# Interface mutations in a minibinder against a Carnobacterium transcriptional regulator

The target was a transcriptional regulator from Carnobacterium maltaromaticum, or possibly one domain of it. Its site combined an aromatic-rich N-terminal segment with a helix, the proline-containing loop after it, and neighboring surfaces.

Target sequence: MYLFDIKEYEMPTYDKVEWAKTKHQVGIFLSAYKISRERNGFSSLPKLTAEYTLMTIEANEIQSSQKIAYQDFYKKEYVHLHRLFVLGYSSIVHPYRPEVTERRRKVFMLRYLYGLNVSTISERIHYQKNIVVDDSKKTMLQFSRSLNLLELKK

Starting minibinder, 69 residues: MTKKEAKEEFKEKYKPNLRFKLAMLLSEKEVDERLEKGSEIYAEAIERGVKAYNAGLIALQILRKKDNQ

Modelled complex:
């Protein structure tokens, strides 16, 4: 008896991914998340290098600055979308190299939240364009899969 | 690679990825428990022919799924 089904957890190879559809689905989610942040008095863009929890980092920011007023502006939609964002972001991992995890998460944020192009990111973080492109693909795969937004060919 | 060797490799390499649960720093006991469970998953994946990179990702995904339950 096996502990788990390998096929349930393996990532697809790049050639099996419908990239345009997947990016579109993730883009819809991220846009909704940005809007939900603005509606609740936050910057539309989450912090670039913050470590995220399902509730802890955002809750602490709320509690320390405007606890009562935030509860009045708190919407079920923001809490739900923030939880999903944290789940997706935390799924972006290198199996055993934390410095690569941090680099990939930064590339994800710059590429898909901040909207920077590959050349600009490459110059900002001092990595070659091919590394930025590969990080973009790996992070999109992990983020989209964890949120069930991944679209596969056929 | 033997099952024992795979478990030891996982515990050695994966500690940094398992120090945090939802960005909260875990106690040494909690880290050790996650390393032990993850090493079992990793070793089974290796035994079933999964490459080390993907075996590690599978272990992390399963541990993360259990965290959300």
């Amino acid at each position: 008896m096996y502990l788990f089904d390998i096929k349930e957890y393996e990532m697809p190879t790049y050639d099996k991914v419908e990239w345009a559809k997947t990016k579109h689905q993730v883009g819809i989610f991220l846009s909704a998340y940005k809007i939900s942040r603005e509606r609740n008095g936050f910057s539309s863009l989450p912090k670039l290098t913050a470590e995220y929890t399902l509730m802890t980092i955002e809750a602490n920011e709320i509690q320390s600055s405007q606890k009562i007023a935030y509860q009045d502006f708190y919407k079920k939609e923001y809490v739900h979308l923030h939880r999903l964002f944290v789940l997706g972001y935390s799924s972006i991992v290198h199996p055993y190299r934390p410095e690569v995890t941090e680099r990939r998460r930064k590339v994800f944020m710059l590429r898909y939240l901040y909207g920077l192009n590959v050349s600009t990111i490459s110059e900002r973080i001092h990595y070659q364009k091919n590394i930025v492109v590969d990080d973009s693909k790996k992070t999109m795969l992990q983020f989209s899969r964890s949120l069930n937004l991944l679209e596969l060919k056929k | 690679m033997t099952k024992k060797e795979a478990k030891e490799e996982f515990k050695e390499k994966y500690k940094p990825n398992l120090r945090f649960k939802l960005a909260m720093l875990l106690s040494e006991k909690e880290v050790d428990e996650r390393l032990e469970k993850g090493s079992e998953i990793y070793a089974e994946a290796i035994e079933r022919g999964v490459k080390a990179y993907n075996a590690g990702l599978i272990a992390l995904q399963i541990l993360r799924k259990k965290d959300n339950q």

All structures and binding outcomes described here were predicted by computation, and none came from an assay. In each trial a script mutated the incumbent, the best binder design up to that point.

## Helical contacts with the target's N-terminus and loop

Trial 1 changed asparagine 17 to tryptophan and glutamate 44 to threonine. In binder helix 1, Asn17 had hydrogen-bonded to the backbone of target His94 and Pro95. In helix 2, Glu44 had lain against target Tyr2, Leu3 and Phe4, bonding to the Leu3 backbone. The pair was predicted to impair binding severely. No reliable pose emerged, perhaps because both ends of the site were disturbed together.

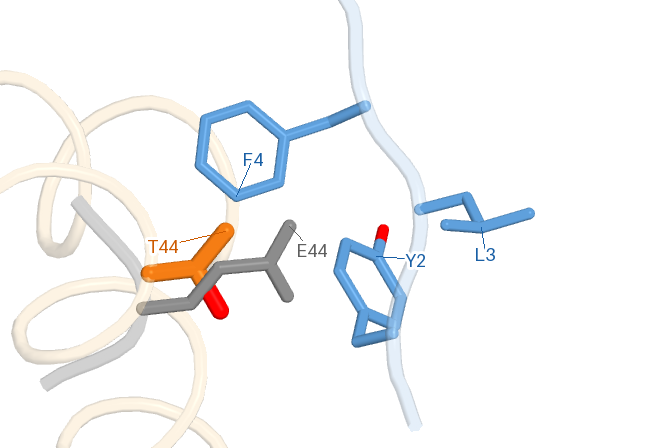
Glutamate 44 to threonine, with the old side chain gray, the new one orange, and target Tyr2, Leu3 and Phe4 blue. These views use one predicted model apiece and draw its polar contacts as dashes; the description keeps to bonds found in a majority of the models.

Trial 2 changed alanine 45, which grazed target Phe4, to glycine, and glutamine 61, which met target Tyr9 and bonded to its backbone, to arginine. The variant was expected to be a much weaker binder and could not be placed confidently. Glycine may have loosened helix 2, or arginine may have fitted poorly on helix 3.

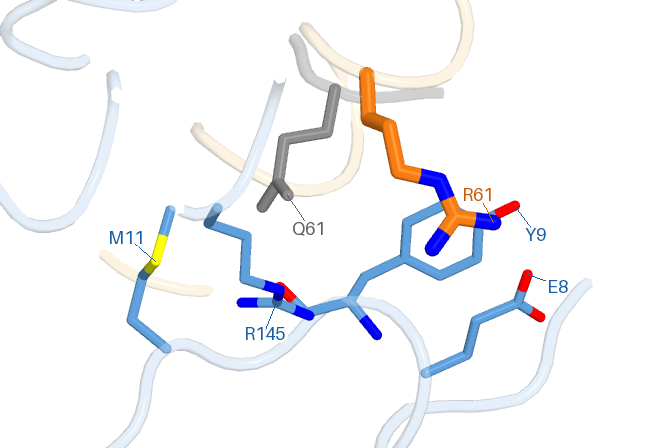
Glutamine 61 to arginine, overlaid on the earlier pose near target Glu8, Tyr9, Met11 and Arg145.

Trial 3 changed leucine 57 to valine and arginine 64 to lysine, at helix 3 positions touching target Pro95 and Ser91, respectively. These mutations were expected to hurt binding greatly. The complex became uncertain, suggesting that even chemically similar replacements could lack the necessary reach.

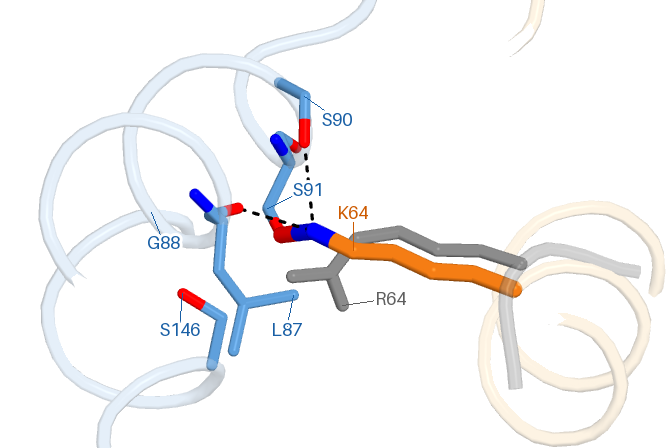
Arginine 64 to lysine beside target Leu87, Ser90 and Ser91.

## The binder's loop and the rim of the interface

Trial 4 changed phenylalanine 20 to tyrosine in the binder's loop and asparagine 68 to leucine at the end of helix 3. The original residues had only brushed target Glu51 and Leu87, respectively. Expected to be a stronger binder, this design became the incumbent. Leu68 rested against target Leu87, while Tyr20 made no lasting contact. Binder Lys65 gained packing with target Tyr9, and binder Ala23 left target Glu51. The nonpolar leucine pairing offered a plausible explanation, although neither mutation was tested alone.

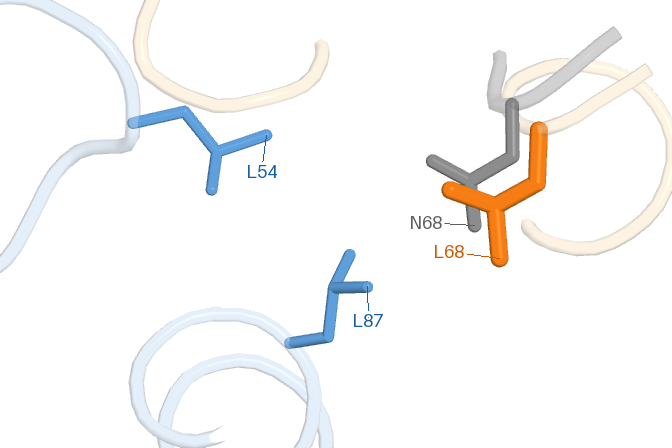
Asparagine 68 to leucine with target Leu54 and Leu87.

Trial 5 changed lysine 15 to glutamine in helix 1 and lysine 21 to leucine in the loop. Neither lysine had consistently touched the target. The mutations were predicted to impair binding. Leu21 reached target Val93, and binder Met24 engaged target Tyr52 and Leu54, but binder Leu60 lost target Pro95. The added contacts may have come at the expense of the existing fit.

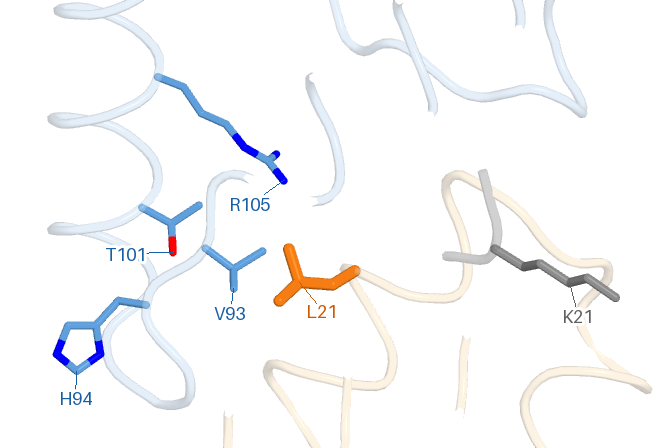
Lysine 21 to leucine near target Val93 and His94, with the old binder overlaid on the new pose.

Trial 6 repeated lysine 15 to glutamine alongside leucine 18 to isoleucine, another helix 1 position without a stable target contact. Predicted binding was essentially unchanged, and the incumbent stayed. Neither new residue engaged the target, although binder Arg64 gained packing with target Leu87. This made the mutation at position 21 the likelier liability in trial 5.

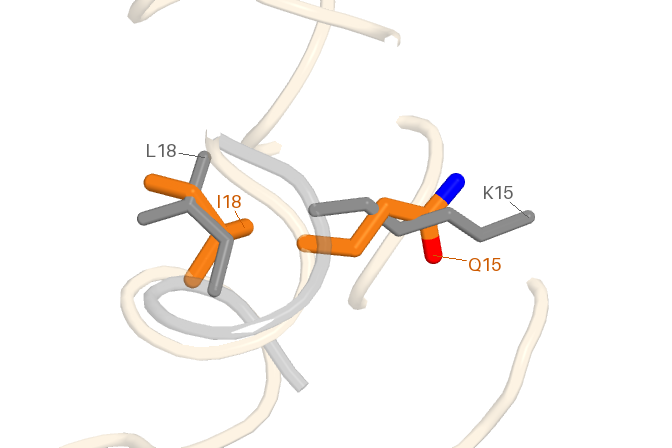
Lysine 15 to glutamine and leucine 18 to isoleucine, with no target residue near enough to draw.

## Aromatic and charged side chains across the binding face

Trial 7 changed tyrosine 14 to isoleucine and arginine 64 to glutamine. The tyrosine had covered target Pro95 and Tyr96, while the arginine touched target Ser91 and hydrogen-bonded to Ser90 and the Leu87 backbone. A far weaker binder was expected. Ile14 retained only target Pro95, and Gln64 bonded to target Ser91 instead. Reduced aromatic packing and the loss of arginine's bonds could both have contributed.

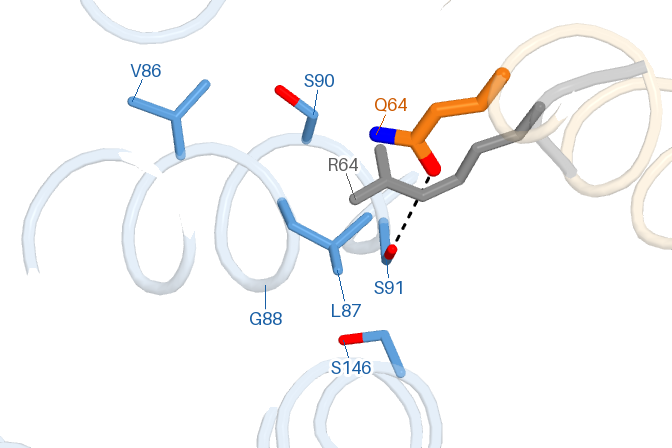
Arginine 64 to glutamine near target Leu87, Ser90 and Ser91.

Trial 8 changed alanine 23, a loop residue against target Thr53, to glycine, and arginine 48 to tyrosine. From helix 2, the arginine had contacted target Tyr2 and Ile6 and bonded to the Phe4 backbone. The combination was expected to hurt binding badly, and it gave no dependable pose. Tyrosine probably could not reproduce arginine's backbone bond, though added loop flexibility might also have mattered.

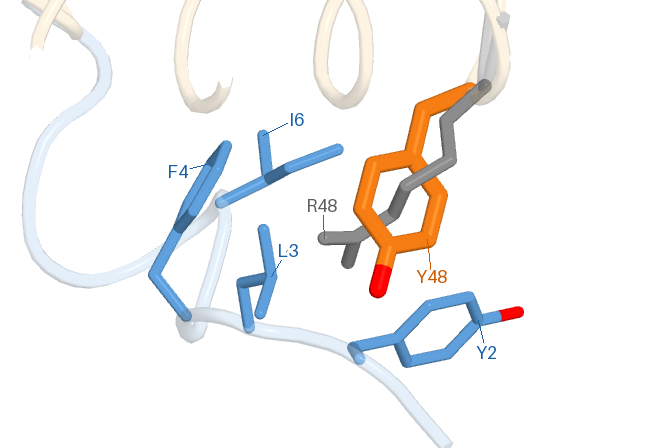
Arginine 48 to tyrosine, superposed on the earlier pose beside target Tyr2, Phe4 and Ile6.

Trial 9 changed lysine 13, adjoining target Tyr96, to arginine, and leucine 68, adjoining target Leu87, to phenylalanine. This was predicted to impair binding substantially. Arg13 kept its partner and Phe68 added target Val86, but binder Arg64 shifted its backbone bond from target Leu87 to Ser90, and binder Lys65 lost packing with target Tyr9. The larger ring may have displaced its neighbors.

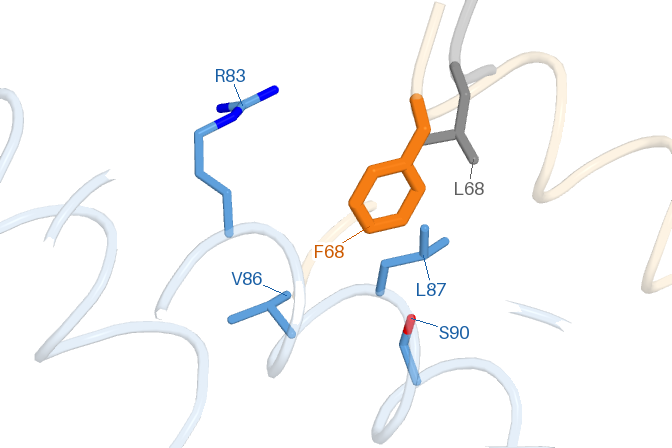
Leucine 68 to phenylalanine with target Arg83, Val86, Leu87 and Ser90.

Trial 10 changed alanine 23, beside target Thr53, to tyrosine, and tyrosine 53 to tryptophan. On helix 3, binder Tyr53 had leaned on target His94 and Pro95 and hydrogen-bonded to Arg104. The design was expected to be a much weaker binder. Its placement was unresolved, possibly because both replacements added bulk and tryptophan lacked the hydroxyl suited to target Arg104.

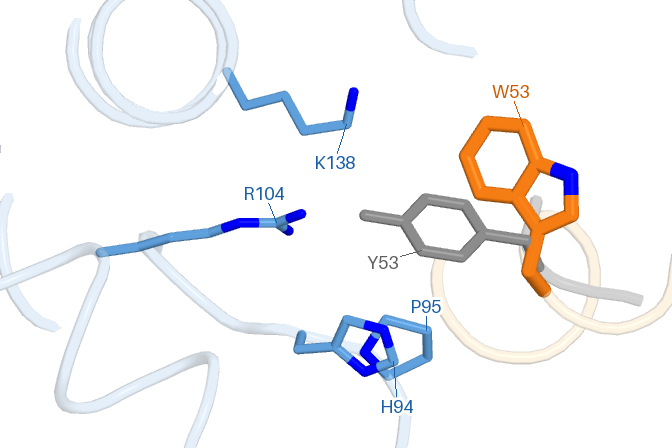
Tyrosine 53 to tryptophan among target His94, Pro95, Arg104 and Lys138.

Trial 11 changed isoleucine 62, packed against target Phe4 and Tyr9, to glutamate, and arginine 64, bonded to target Leu87 and Ser90, to isoleucine. Together they were predicted to impair binding sharply. Glu62 kept both aromatic partners and bonded to target Tyr9, but lay near the negative target Glu8. Ile64 merely touched target Ser90. The binder shifted, losing bonds from its Tyr53 to target Arg104 and its Gln61 to target Tyr9. Charge repulsion and lost hydrogen bonds were both plausible causes.

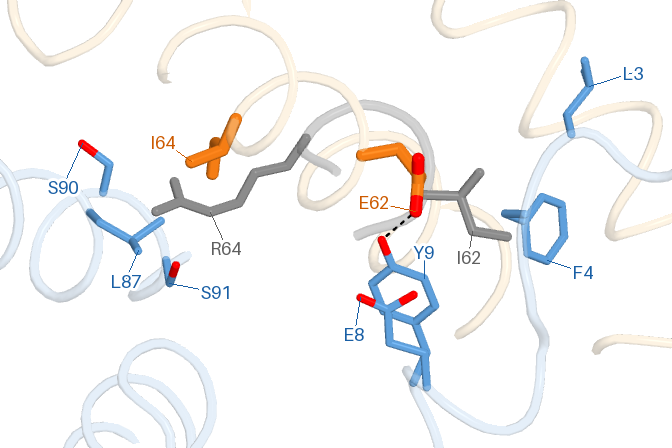
Isoleucine 62 to glutamate and arginine 64 to isoleucine with target Phe4, Glu8, Tyr9 and Ser90.

Trial 12 changed arginine 48 to phenylalanine and isoleucine 62 to methionine. Both had engaged target Phe4, the former through a backbone bond and the latter through packing. The pair was expected to hurt binding severely, and no convincing complex formed. Phenylalanine's side chain could not donate that bond, and flexible methionine may have packed less firmly.

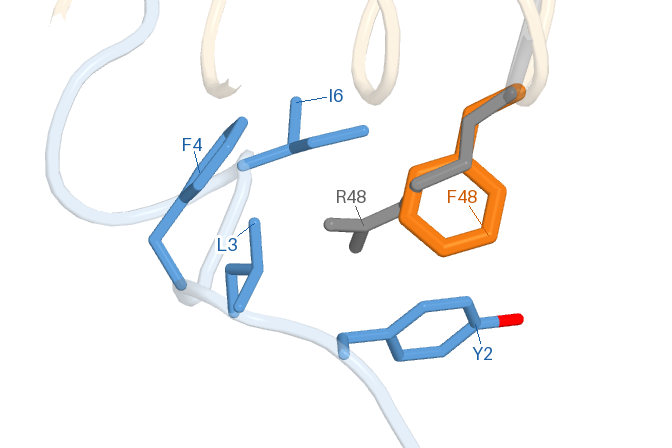
Arginine 48 to phenylalanine, overlaid on the earlier pose near target Tyr2, Phe4 and Ile6.

Trial 13 changed arginine 64 to phenylalanine and lysine 65 to glutamate. The arginine had bonded to target Leu87 and Ser90, and the lysine had formed a salt bridge with target Glu8 while contacting Tyr9. The variant was expected to be a weaker binder. Phe64 lay against target Ser91 and Val93, and Glu65 kept only a hydrogen bond to target Tyr9. The new packing may have partly offset the lost polar interactions.

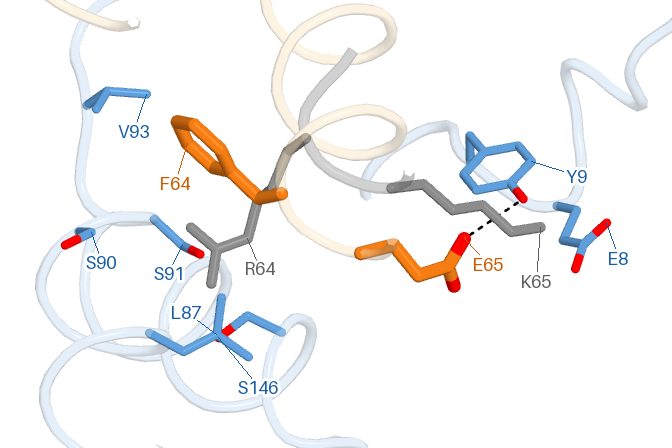
Arginine 64 to phenylalanine and lysine 65 to glutamate near target Glu8, Tyr9, Ser91 and Val93.

## Helix 2 and the middle of helix 3

Trial 14 changed alanine 45, at the edge of target Phe4, to serine, and leucine 60, against target Pro95, to phenylalanine. The mutations were predicted to improve binding, and both entered the incumbent. Ser45 remained peripheral, whereas Phe60 settled on target Val93. Binder Asn17 also reached that valine, and binder Arg64 gained packing with target Leu87 and a bond to Ser146. The ring may have filled this region better, although a contribution from serine could not be excluded.

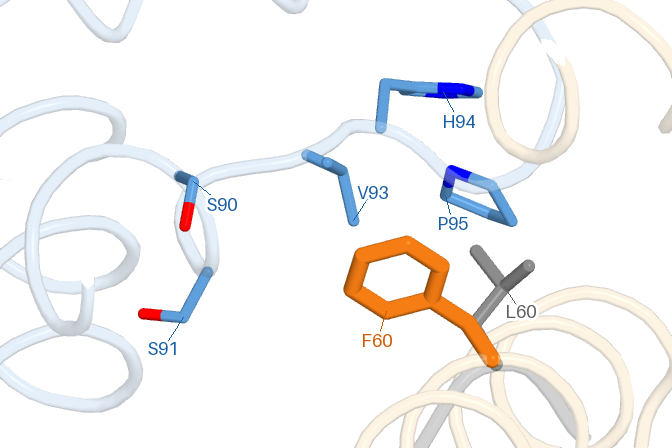
Leucine 60 to phenylalanine beside target Ser91, Val93 and Pro95.

Trial 15 changed glutamate 44, resting on target Tyr2 and Phe4, to leucine, and tyrosine 53, engaging target His94, Pro95 and Arg104, to methionine. The result was expected to be a far weaker binder. It had no trustworthy pose, perhaps in part because methionine offered neither a flat ring nor a hydroxyl.

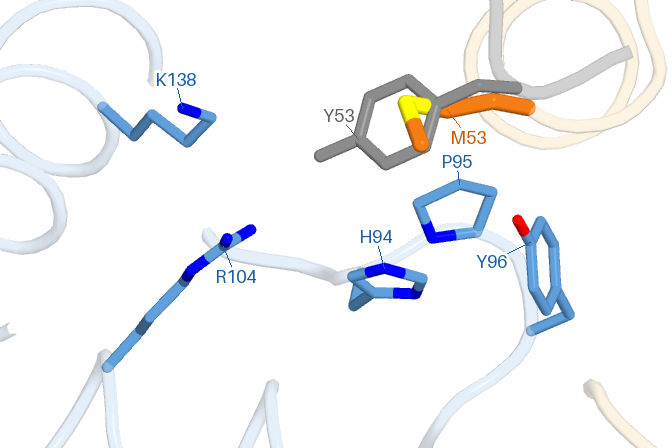
Tyrosine 53 to methionine with target His94, Pro95 and Arg104.

Trial 16 changed glutamate 44, beside target Tyr2 and Phe4, to phenylalanine, and leucine 57, on target Pro95, to glutamine. This was expected to hurt binding greatly, and the binder's position became uncertain. A polar amide may have suited the proline poorly, or position 44 may have needed glutamate's shape and charge.

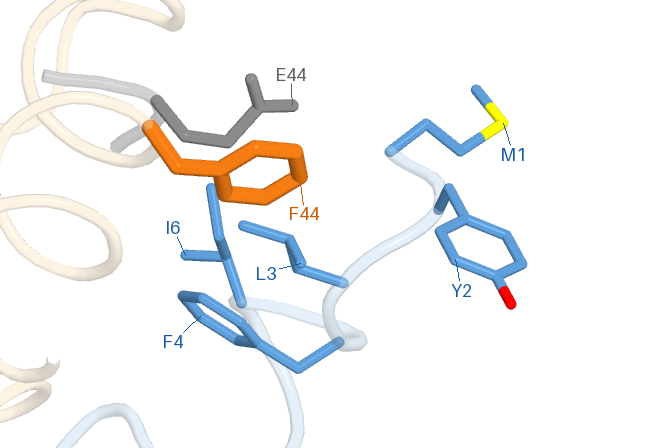
Glutamate 44 to phenylalanine near target Tyr2, Leu3 and Phe4.

Trial 17 changed glutamate 40, which had no persistent target partner, to arginine, and glutamine 61, bonded to the backbone of target Tyr9, to methionine. Binding was predicted to stay about the same, so the incumbent was retained. Met61 preserved packing with target Tyr9 without the bond, while binder Glu44 lost target Tyr2 and binder Arg64 lost target Ser146. Fit at position 61 therefore seemed more important than hydrogen bonding.

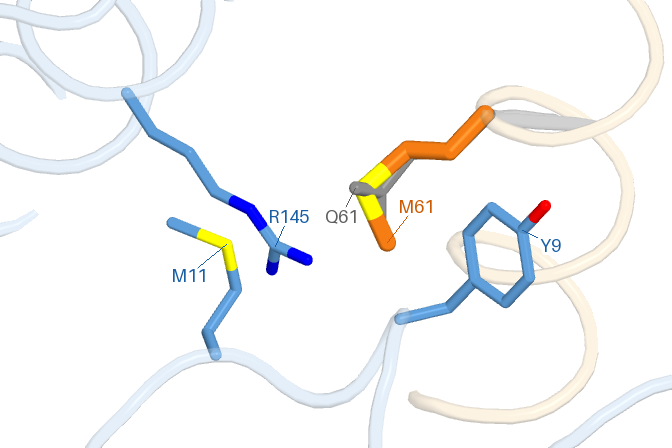
Glutamine 61 to methionine beside target Tyr9, Met11 and Arg145.

Trial 18 changed alanine 23, now skimming target Tyr52, to serine, and arginine 48, which touched target Ile6 and bonded to the Phe4 backbone, to histidine. The pair was predicted to impair binding severely, leaving no reliable arrangement. Histidine was probably too short for that bond, though the serine's effect was not separated.

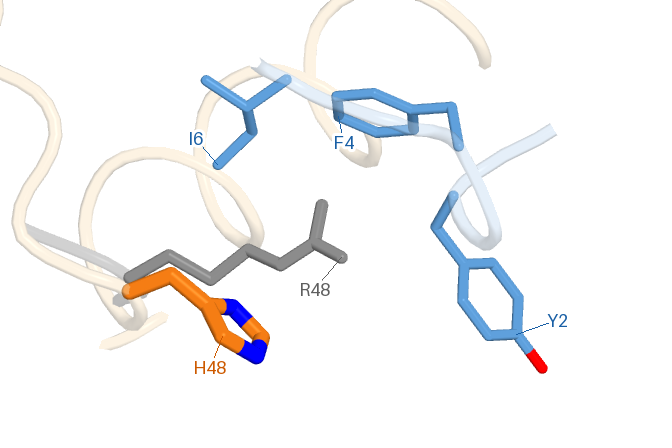
Arginine 48 to histidine, superposed on the earlier pose with target Tyr2, Phe4 and Ile6.

Trial 19 changed phenylalanine 60, on target Val93, to methionine, and lysine 66, without a regular target contact, to glutamate. A much weaker binder was expected. Met60 touched target Pro95, as leucine had, and the contacts that binder Asn17 and Arg64 gained in trial 14 disappeared. This reversal supported a role for the ring, although the charge change may also have hurt.

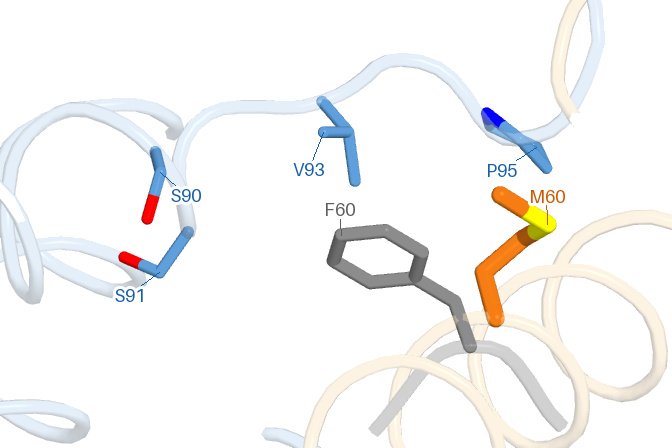
Phenylalanine 60 to methionine near target Ser91, Val93 and Pro95.

## The whole interface

The best design came from trial 14. It carried phenylalanine 20 to tyrosine, alanine 45 to serine, leucine 60 to phenylalanine and asparagine 68 to leucine. Its interface was modelled confidently, and it was expected to be a much stronger binder than the starting design.

Final sequence: MTKKEAKEEFKEKYKPNLRYKLAMLLSEKEVDERLEKGSEIYAESIERGVKAYNAGLIAFQILRKKDLQ

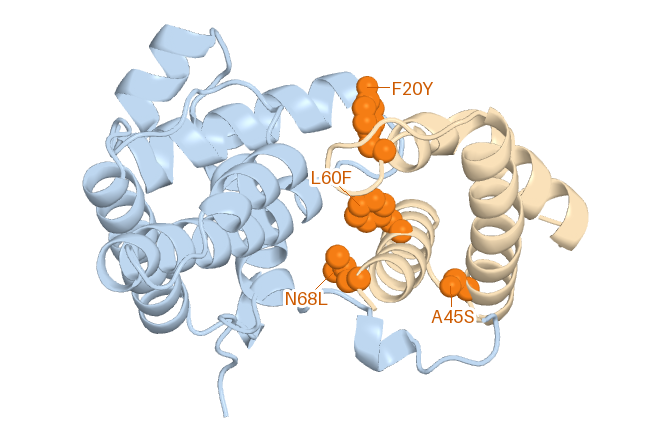
The final complex, with the target pale blue, the binder pale orange, and side chains differing from the start as orange spheres.

Along the target's helix and loop, the predictions favored a binder with an aromatic ring at position 60 against target Val93, leucine at 68 against target Leu87, and arginine at 64 bonding to nearby backbone and serines. Binder Tyr14, Tyr53 and Leu57 supplied packing around target Pro95, with hydrogen bonds from binder Asn17 to the loop backbone and binder Tyr53 to target Arg104.

At the target's N-terminus, they favored keeping binder Glu44 and Arg48, nonpolar side chains at 41, 58 and 62 against target Phe4, and a positive charge at 65 opposite target Glu8. Binder position 61 accommodated glutamine or methionine.

The predictions disfavored designs that replaced binder Arg48, Tyr53 or Arg64, put acidic residues near target Glu8, or enlarged binder Leu68 to phenylalanine. Because every trial paired its mutations, these preferences for individual positions remained inferences.